Q: The target is acyl-CoA thioester hydrolase from Pseudomonadota.

Target sequence: MSVDPRFSWPTRIYWEDTDAGGVVYHARYVAFMERARTEWMRALGYGQERMRCDHGLVFAVRSMSMDFLKPARLDDALAVTATLVQCKRASMVFAQAVHRGDETLLTAQVKIAALDATTFKPRGMDDALHAALKHLEFPESAH

Starting minibinder: GVRVIEVEIPPREILEYILSLLPPRGRARVNVEIDLVDDNDDDDDDFVAIIRIKIEMEDDDDGEITTIYYKIVVIVKGGKVRIYIYQYRRRR

In silico complex, binder last:
């Protein structure tokens, strides 16, 4: 049995992501990280529509810290990681990074609130969902 | 994933706009906090969002740090949207 605390989602850079010189806008990494978190949940059986319709929940960013270290460029193939580092009843914290091969281009920590899909006020996850996500928690204690 | 509600003003679109104004090169650190304020009246469609963004950019030539602060107040009332952007810049 192996434990891999890091989920990774492949991302190709296209012209739409870049300025005229082929350098990726900072804003695009926010979208790349969101997609990686979305696919992380989907891989666990919790696609966005299932979460909204079956659980009455949506997730929203409450805070984000990002360190932009090196630029990505047109046609780069990136790996966008997501690790759940803290799971509470109505919130989650992800550690994320963007890699190009063995180069780290960006690191981030993203705090997510669970919200009622109708009222958009904070609402706790049910016991089954919370237990499933809590089981996958991998704290950053060894940093 | 996390997807901000499509029928309301998404704080993500405002963040993405602000980040699009930055030079895409050089090292930068960005911190974002998003607060949704409920006004507690009967109209659940009304709200205020306060988005605080701190951007620290390192100059490639001399290593000096430029810090930019944004406070963005989004007021949604009666189906109308008003956005107020406050900016403060400091160089060290």
């Amino acid at each position: 049995m192996s434990v891999d605390p890091r989920f990774s989602w492949p991302t190709r850079i296209y012209w739409e992501d870049t300025d005229a010189g082929g350098v990726v806008y900072h804003a695009r990494y926010v979208a790349f990280m969101e997609r990686a978190r979305t696919e992380w949940m989907r891989a666990l059986g919790y696609g966005q529509e299932r979460m909204r319709c079956d659980h009455g929940l949506v997730f929203a960013v409450r805070s984000m810290s990002m360190d932009f270290l090196k630029p990505a460029r047109l046609d780069d193939a990136l790996a966008v990681t997501a690790t759940l580092v803290q799971c509470k009843r109505a919130s989650m914290v992800f550690a994320q990074a963007v890699h190009r091969g063995d180069e780290t281009l960006l690191t981030a920590q993203v705090k997510i609130a669970a919200l009622d899909a109708t009222t958009f006020k904070p609402r706790g996850m049910d016991d089954a969902l919370h237990a499933a996500l809590k089981h996958l928690e991998f704290p950053e204690s060894a940093h | 994933g996390v997807r901000v509600i499509e029928v309301e003003i998404p704080p993500r679109e405002i963040l993405e706009y602000i980040l699009s104004l930055l030079p895409p090169r050089g090292r930068a650190r960005v911190n974002v906090e998003i607060d949704l304020v409920d006004d507690n009246d009967d109209d659940d469609d009304d709200f205020v969002a306060i988005i605080r963004i701190k951007i620290e950019m390192e100059d490639d030539d001399d290593g000096e740090i430029t810090t930019i602060y944004y406070k963005i107040v989004v007021i949604v009332k009666g189906g109308k949207v008003r956005i107020y952007i406050y900016q403060y810049r400091r160089r060290r």

A: All structures and outcomes here are computed, with each effect judged by comparing predicted interfaces rather than by measurement.

Q: What do Arg12Ser and Ala49Met do to the starting binder?

A: Predicted affinity rises sharply, and this mutant becomes the reference. Arg12, in the binder's first helix, forms a salt bridge with target Glu34, which serine only grazes. Position 49, in the third strand, has no steady target contact before or after. Elsewhere, binder Glu16 gains a salt bridge with target Arg28, and the loop after the helix leaves target Val23, with Pro24 now packing on target His26 and Gly26 taking over from Pro23 as its hydrogen-bond partner. Removing the long arginine may let this region settle better, but the two mutations cannot be separated.

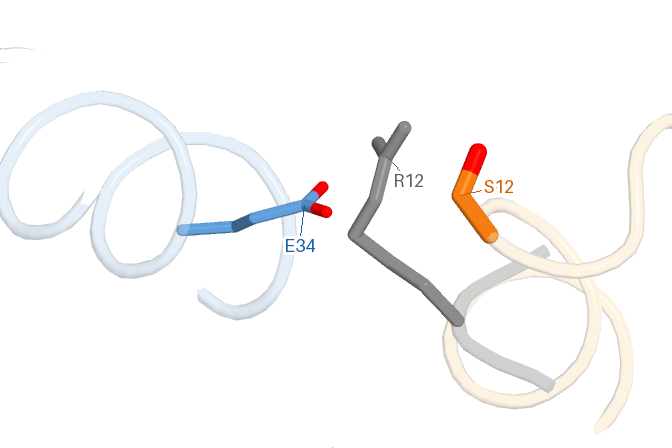
Arg12Ser near target Glu34, with the old binder laid onto the new pose, the old side chain gray, the new one orange and target residues blue. Dashes in these pictures mark polar contacts in a single prediction; the text goes by what most predictions agree on, which may be fewer bonds.

Q: What about Leu19Val with Val32Trp?

A: The modelled interface deteriorates badly. Helix position 19 still packs on target Ala27. Position 32, in the second strand, keeps its backbone hydrogen bond with target Met64, and tryptophan adds packing there. However, binder Glu16 loses its hold on target Ala27 and Arg28, and the loop contacts with target His26 rearrange. The bulky ring may displace the helix, or the shorter valine may support it less well.

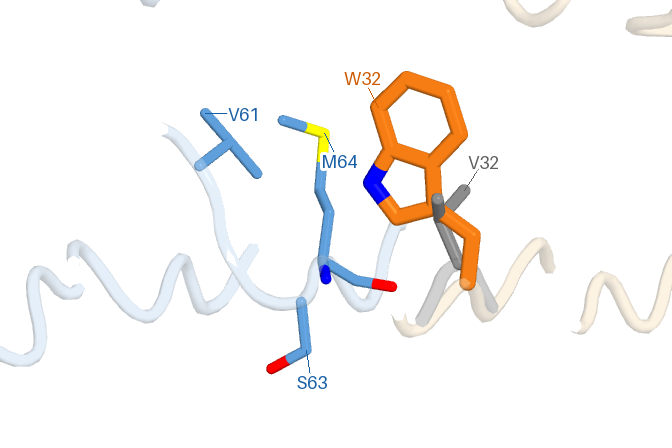
Val32Trp with target Val61, Ser63 and Met64.

Q: How does the mutant with Pro24Tyr and Asp45Leu fare?

A: It ranks level with the reference. In the loop after the helix, tyrosine keeps proline's packing on target His26 and also reaches target Phe68, while binder Asn31 stops packing on target Ser65. Loop position 45 has no lasting target contact as either residue. The added aromatic contact brings no evident benefit.

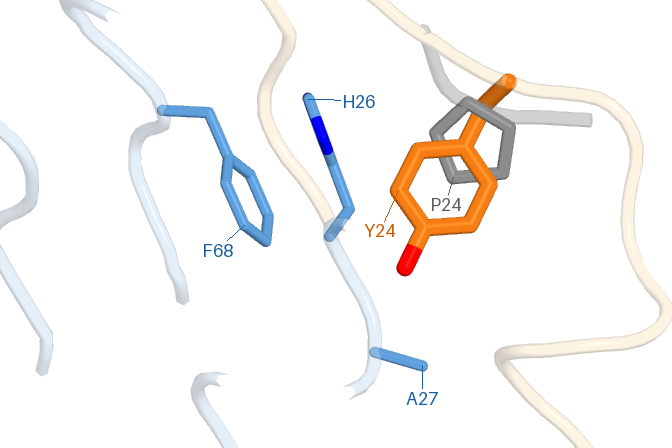
Pro24Tyr with target His26, Ala27 and Phe68.

Q: And Arg27Lys together with Arg29Ser?

A: Predicted affinity holds steady. Loop position 27 stays positive and only brushes target Phe68 and Leu69. In the second strand, position 29 trades a salt bridge with target Asp67 for a hydrogen bond to it, which suggests the charge pairing is dispensable.

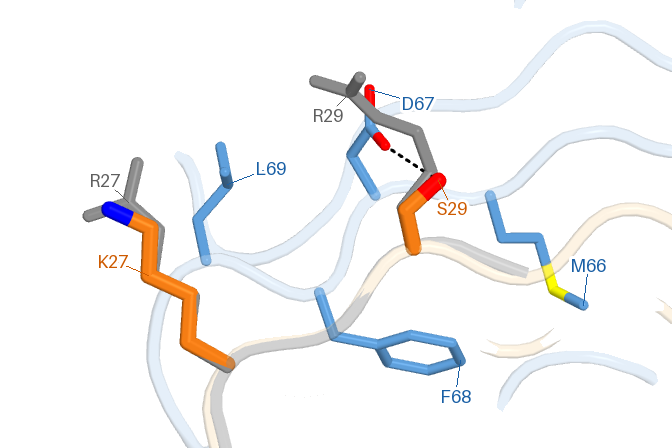
Arg29Ser and Arg27Lys with target Met66, Asp67, Phe68 and Leu69.

Q: What comes of Pro24Ile and Asp41Ser?

A: The pair is predicted to stabilize the complex, and both mutations carry forward into a new reference. Isoleucine packs on target His26 as proline does, loop position 41 has no steady target contact either way, and binder Asn31 loses its packing on target Ser65. These contacts don't explain the gain. A branched hydrophobic side chain might fit the histidine better, or one less charge might help a very acidic loop, but neither mutation is isolated.

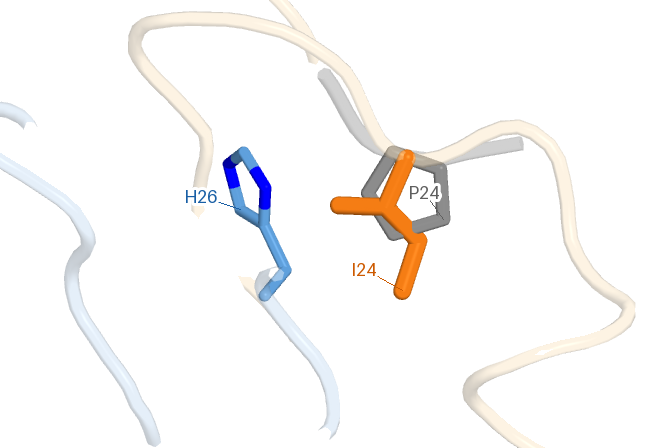
Pro24Ile beside target His26.

Q: Next, Ser12Thr with Ala28Lys?

A: This mutant ranks lower. Threonine gives up serine's faint contact with target Glu34. Position 28, at the start of the second strand, keeps its backbone hydrogen bond with target Phe68, and lysine adds packing on that ring. Yet binder Leu15 comes off target Met64, Glu16 comes off target Val30, and Gly26 loses its hydrogen bond to target His26. A long side chain at 28 may crowd the helix and loop, though threonine could contribute.

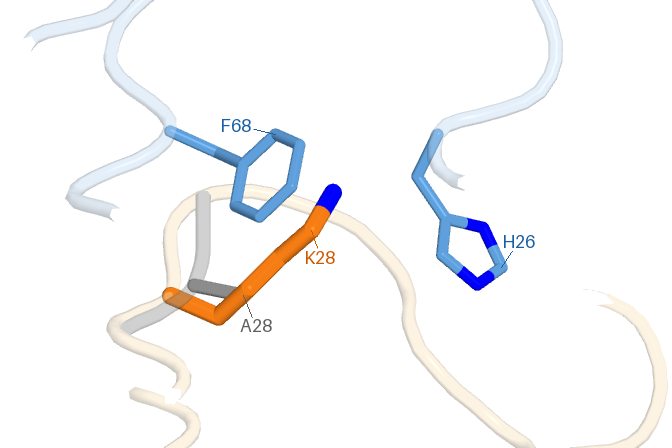
Ala28Lys with target His26 and Phe68.

Q: What happens with Val30Glu and Ser41Tyr?

A: There is a large predicted loss, and the pose shifts. Binder Val30 pairs its backbone with target Met66 and packs on both Met66 and Phe68. Glutamate pairs with Phe68 instead, displacing binder Ala28, while binder Val32 moves along to Met66, so the strand has slipped out of register. The helix loses packing too. Tyr41 merely skims target Thr119, Phe120 and Lys121. The likelier cause is glutamate, whose charge is costly to bury against hydrophobic side chains.

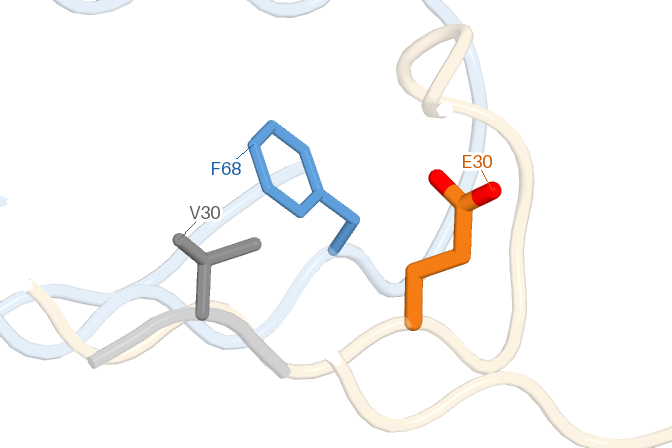
Val30Glu near target Phe68, with the old binder laid onto the new pose.

Q: How about Arg25Lys and Asn31Met?

A: The modelled interface is about as good as before. Loop position 25 hardly meets target His26 with either basic residue. Strand position 31 swaps a hydrogen bond to target Ser65 for packing against it, and binder Arg27 now packs on target Leu69. Nonpolar contact seems an adequate substitute for that hydrogen bond.

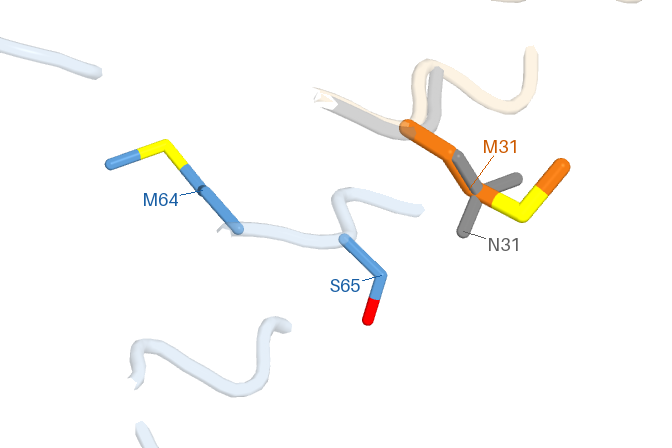
Asn31Met with target Met64 and Ser65.

Q: What is the effect of Arg29Val plus Leu36Asp?

A: There is no clear predicted gain or loss. Valine rests on target Asp67 where arginine makes a salt bridge. Further along the strand, Leu36 only grazes target Leu115 and Phe120, whereas aspartate forms a salt bridge with target Arg62. Binder Asn31 shifts from hydrogen bonding to packing on target Ser65. The lost and gained charge pairs may cancel, or both may matter little.

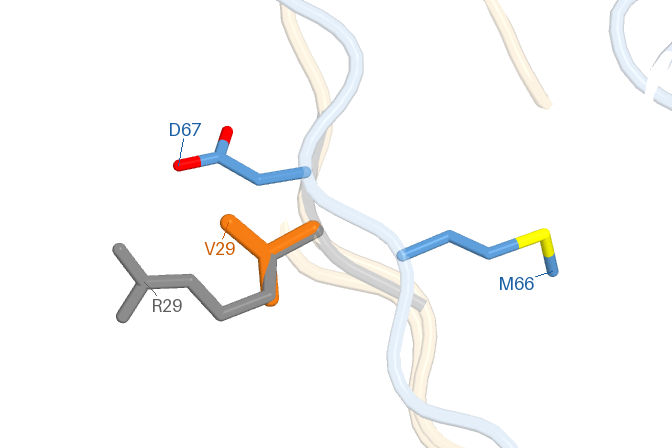
Arg29Val with target Met66 and Asp67.

Q: And Ser12Glu with Ser41Trp?

A: The ranking barely moves. Glutamate makes no steady contact with the target, including the like-charged Glu34 that serine brushes. Tryptophan finds no partner either. Since the loop accepts such a large ring at 41, glutamate at 30 looks more responsible for the earlier slipped strand.

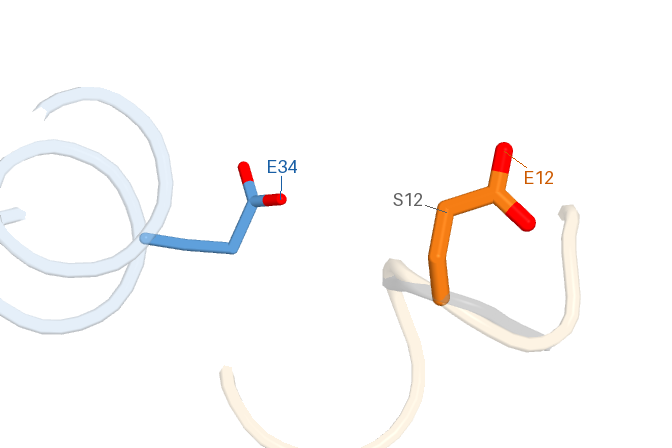
Ser12Glu near target Glu34.

Q: What do Glu16Asp and Ala28Val do?

A: They are predicted to destabilize the complex. From the helix, binder Glu16 packs on target Ala27, Arg28 and Val30 and forms a salt bridge with Arg28. Aspartate, one carbon shorter, keeps only the Val30 contact. Valine at binder position 28 retains the backbone bond and adds packing on target Phe68, but binder Leu15 loses target Met64, just as in the lysine mutant. Shorter reach at 16 and extra bulk at 28 are both plausible causes.

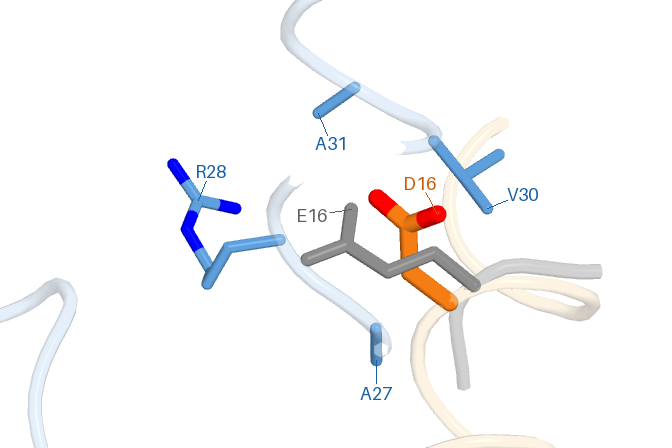
Glu16Asp with target Ala27, Arg28, Val30 and Ala31.

Q: How does Ser12Asp with Leu15Ile compare?

A: Predicted affinity is essentially unchanged. Aspartate has no steady target contact. In the helix, binder Leu15 packs on target Val30 and Met64, while isoleucine only brushes Met64. Binder Val32 now packs on that methionine, perhaps making up the difference.

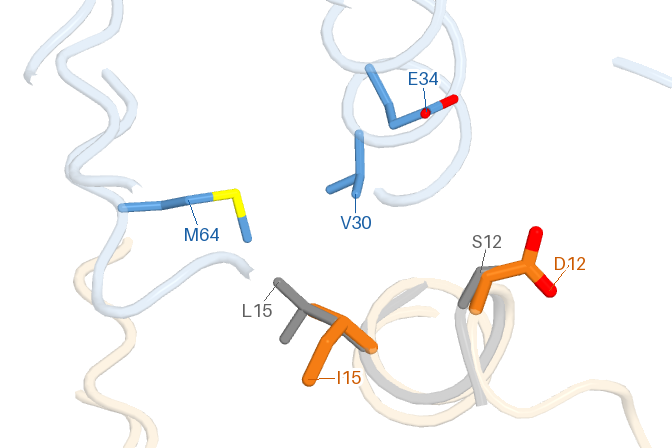
Leu15Ile and Ser12Asp with target Val30, Glu34 and Met64.

Q: What about Asn31Asp and Glu33Gln?

A: This mutant ties with the reference. Aspartate loses the hydrogen bond to target Ser65 and only grazes it and Met64. Position 33 stays in faint contact with target Arg62 and Ser63, charged or not. Neither strand side chain appears to contribute much.

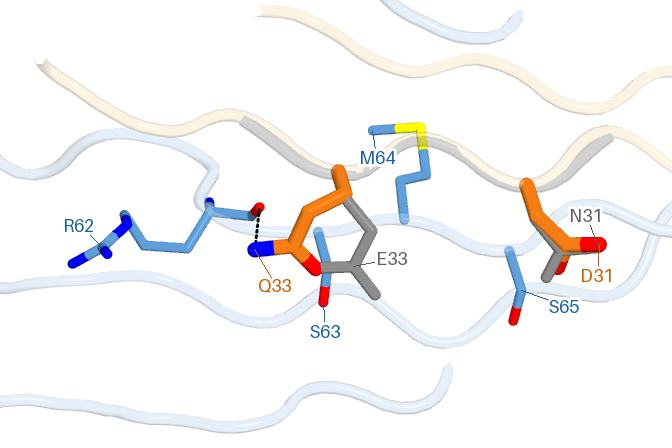
Asn31Asp and Glu33Gln with target Arg62, Ser63, Met64 and Ser65.

Q: And Arg25Lys paired with Arg29Asn?

A: The modelled interface neither improves nor deteriorates. Lysine again just skims target His26. Asparagine replaces the salt bridge to target Asp67 with a hydrogen bond to the backbone of target Met66. With serine and valine also tolerated, position 29 seems not to need a positive charge.

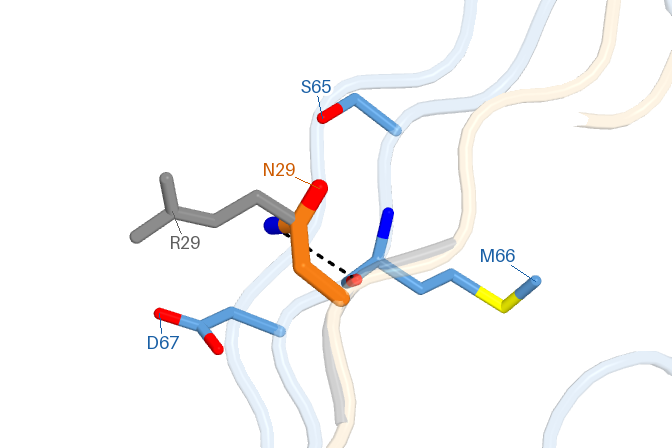
Arg29Asn with target Ser65, Met66 and Asp67.

Q: What follows from Ile34Val and Leu36Ile?

A: The predicted stability of the complex stays much the same. Strand position 34 keeps its backbone hydrogen bond with target Arg62, while its packing moves from target Val61 to Arg62. Position 36 remains on the fringe of target Leu115 and Phe120, and binder Leu15 loses target Met64. Both mutations keep branched hydrophobic side chains, and the preserved backbone pairing probably matters most.

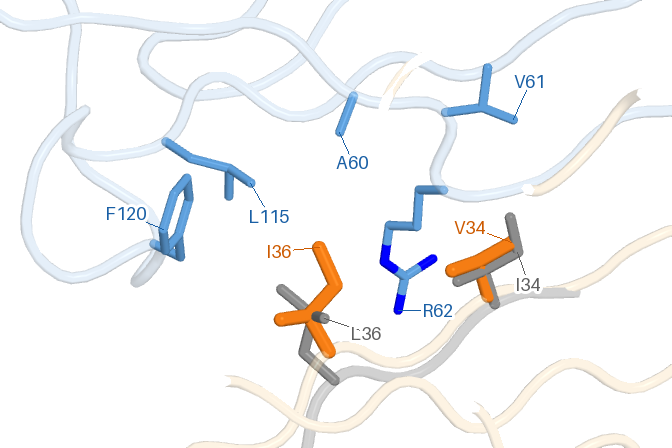
Ile34Val and Leu36Ile with target Ala60, Val61, Arg62, Leu115 and Phe120.

Q: How do Ser12Asp and Ser20Trp turn out?

A: They leave the ranking about where it is. Aspartate again has no lasting partner. In the helix, binder Ser20 only brushes target Ala27, whereas tryptophan packs on target Tyr25. Binder Leu15 loses target Met64, so the new aromatic contact may be offset, or may simply add little.

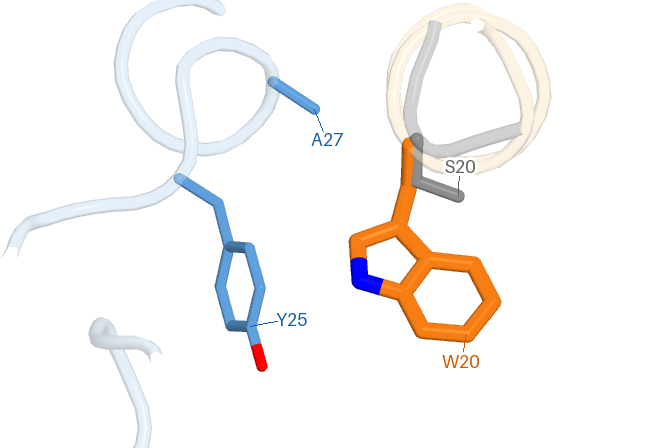
Ser20Trp with target Tyr25 and Ala27.

Q: What about Leu15Met with Arg25Tyr?

A: Predicted affinity neither rises nor falls appreciably. Methionine keeps the packing on target Met64 but loses target Val30, as does binder Glu16. Meanwhile binder Val32 gains packing on target Met64, and Asn31 on target Ser65. Tyr25 hardly reaches target His26. This hydrophobic patch appears able to accommodate similarly sized side chains at 15.

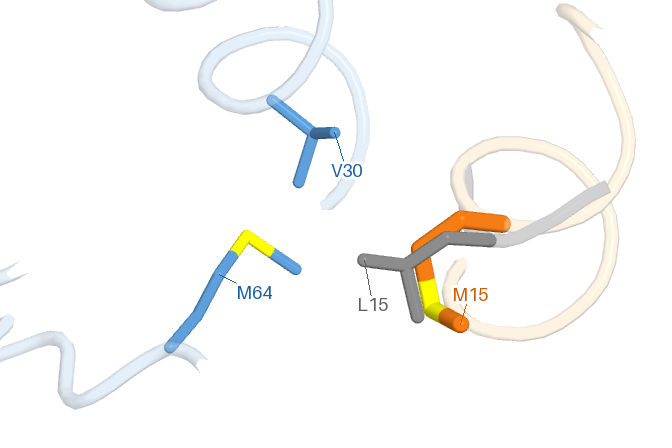
Leu15Met with target Val30 and Met64.

Q: And Arg25Tyr with Asp44Asn?

A: The prediction shows no real change. Position 25 remains marginal to target His26. In the acidic loop, binder Asp44 packs on target Thr118, while asparagine only grazes Thr118 and Phe120. Neither that packing nor the charge seems important.

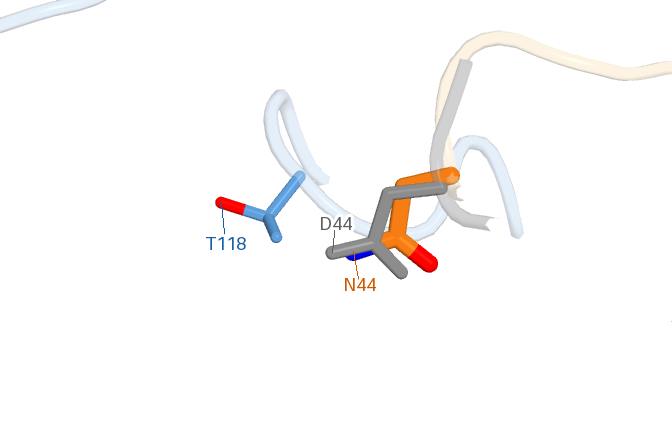
Asp44Asn beside target Thr118.

Q: What do Val32Ile and Phe47Met do?

A: The mutant ranks alongside the reference. Isoleucine keeps the backbone bond with target Met64 and adds packing on it, while binder Leu15 loses that methionine and Asn31 loses its hydrogen bond to target Ser65. In the third strand, Met47 packs on target Phe120 as phenylalanine does, suggesting that an aromatic ring is not required.

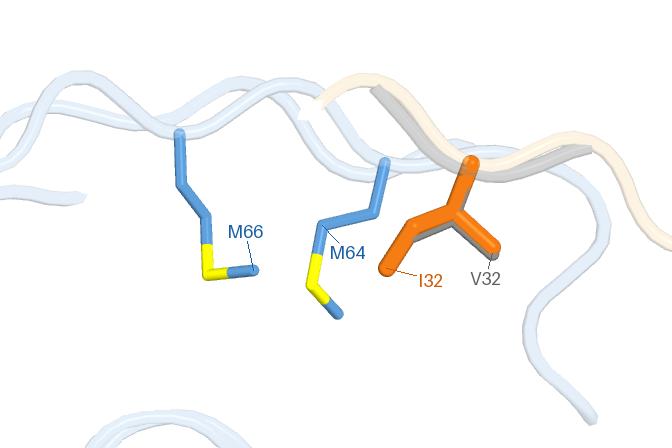
Val32Ile with target Met64 and Met66.

Q: Which design is best overall?

A: The reference carrying Arg12Ser, Pro24Ile, Asp41Ser and Ala49Met. It ranks far higher than the start, and its interface is predicted with confidence.

Final sequence: GVRVIEVEIPPSEILEYILSLLPIRGRARVNVEIDLVDDNSDDDDDFVMIIRIKIEMEDDDDGEITTIYYKIVVIVKGGKVRIYIYQYRRRR

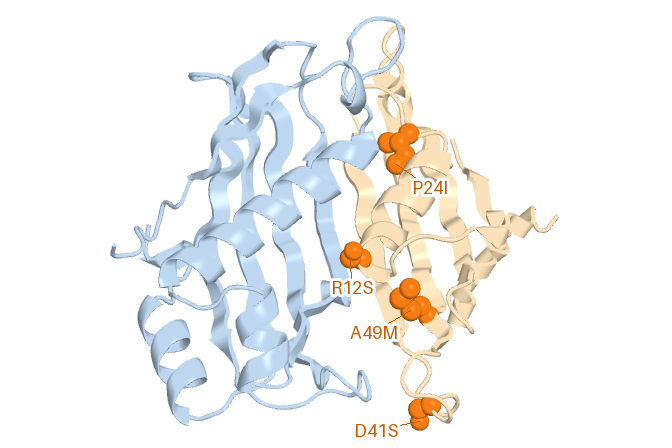
The whole final complex, with the target pale blue, the binder pale orange and the side chains that differ from the start as orange spheres.

Q: What does this target want from a binder?

A: The predictions favor a strand paired in register with the target's, with binder Ala28, Val30, Val32 and Ile34 making backbone hydrogen bonds to target Phe68, Met66, Met64 and Arg62. The preferred side chains are small at 28, hydrophobic at 30, and valine or isoleucine at 32 and 34.

Alongside it, they favor a helix with a medium-sized hydrophobic residue at 15 near target Met64, leucine at 19 on target Ala27, and glutamate at 16 to reach target Arg28. Binder Ile24 and Gly26 hold target His26, and phenylalanine or methionine at 47 covers target Phe120. Serine at 12 belongs to the best design, though acidic residues are tolerated there, and binder positions 25, 29, 31 and 41 accept varied chemistry.

The changes to avoid, each seen only alongside a second mutation, are a charge at 30, tryptophan at 32, larger residues at 28, and shorter ones at 16 or 19. An added contact is no promise of higher predicted affinity, especially when it loosens the helix or disturbs the strand pairing.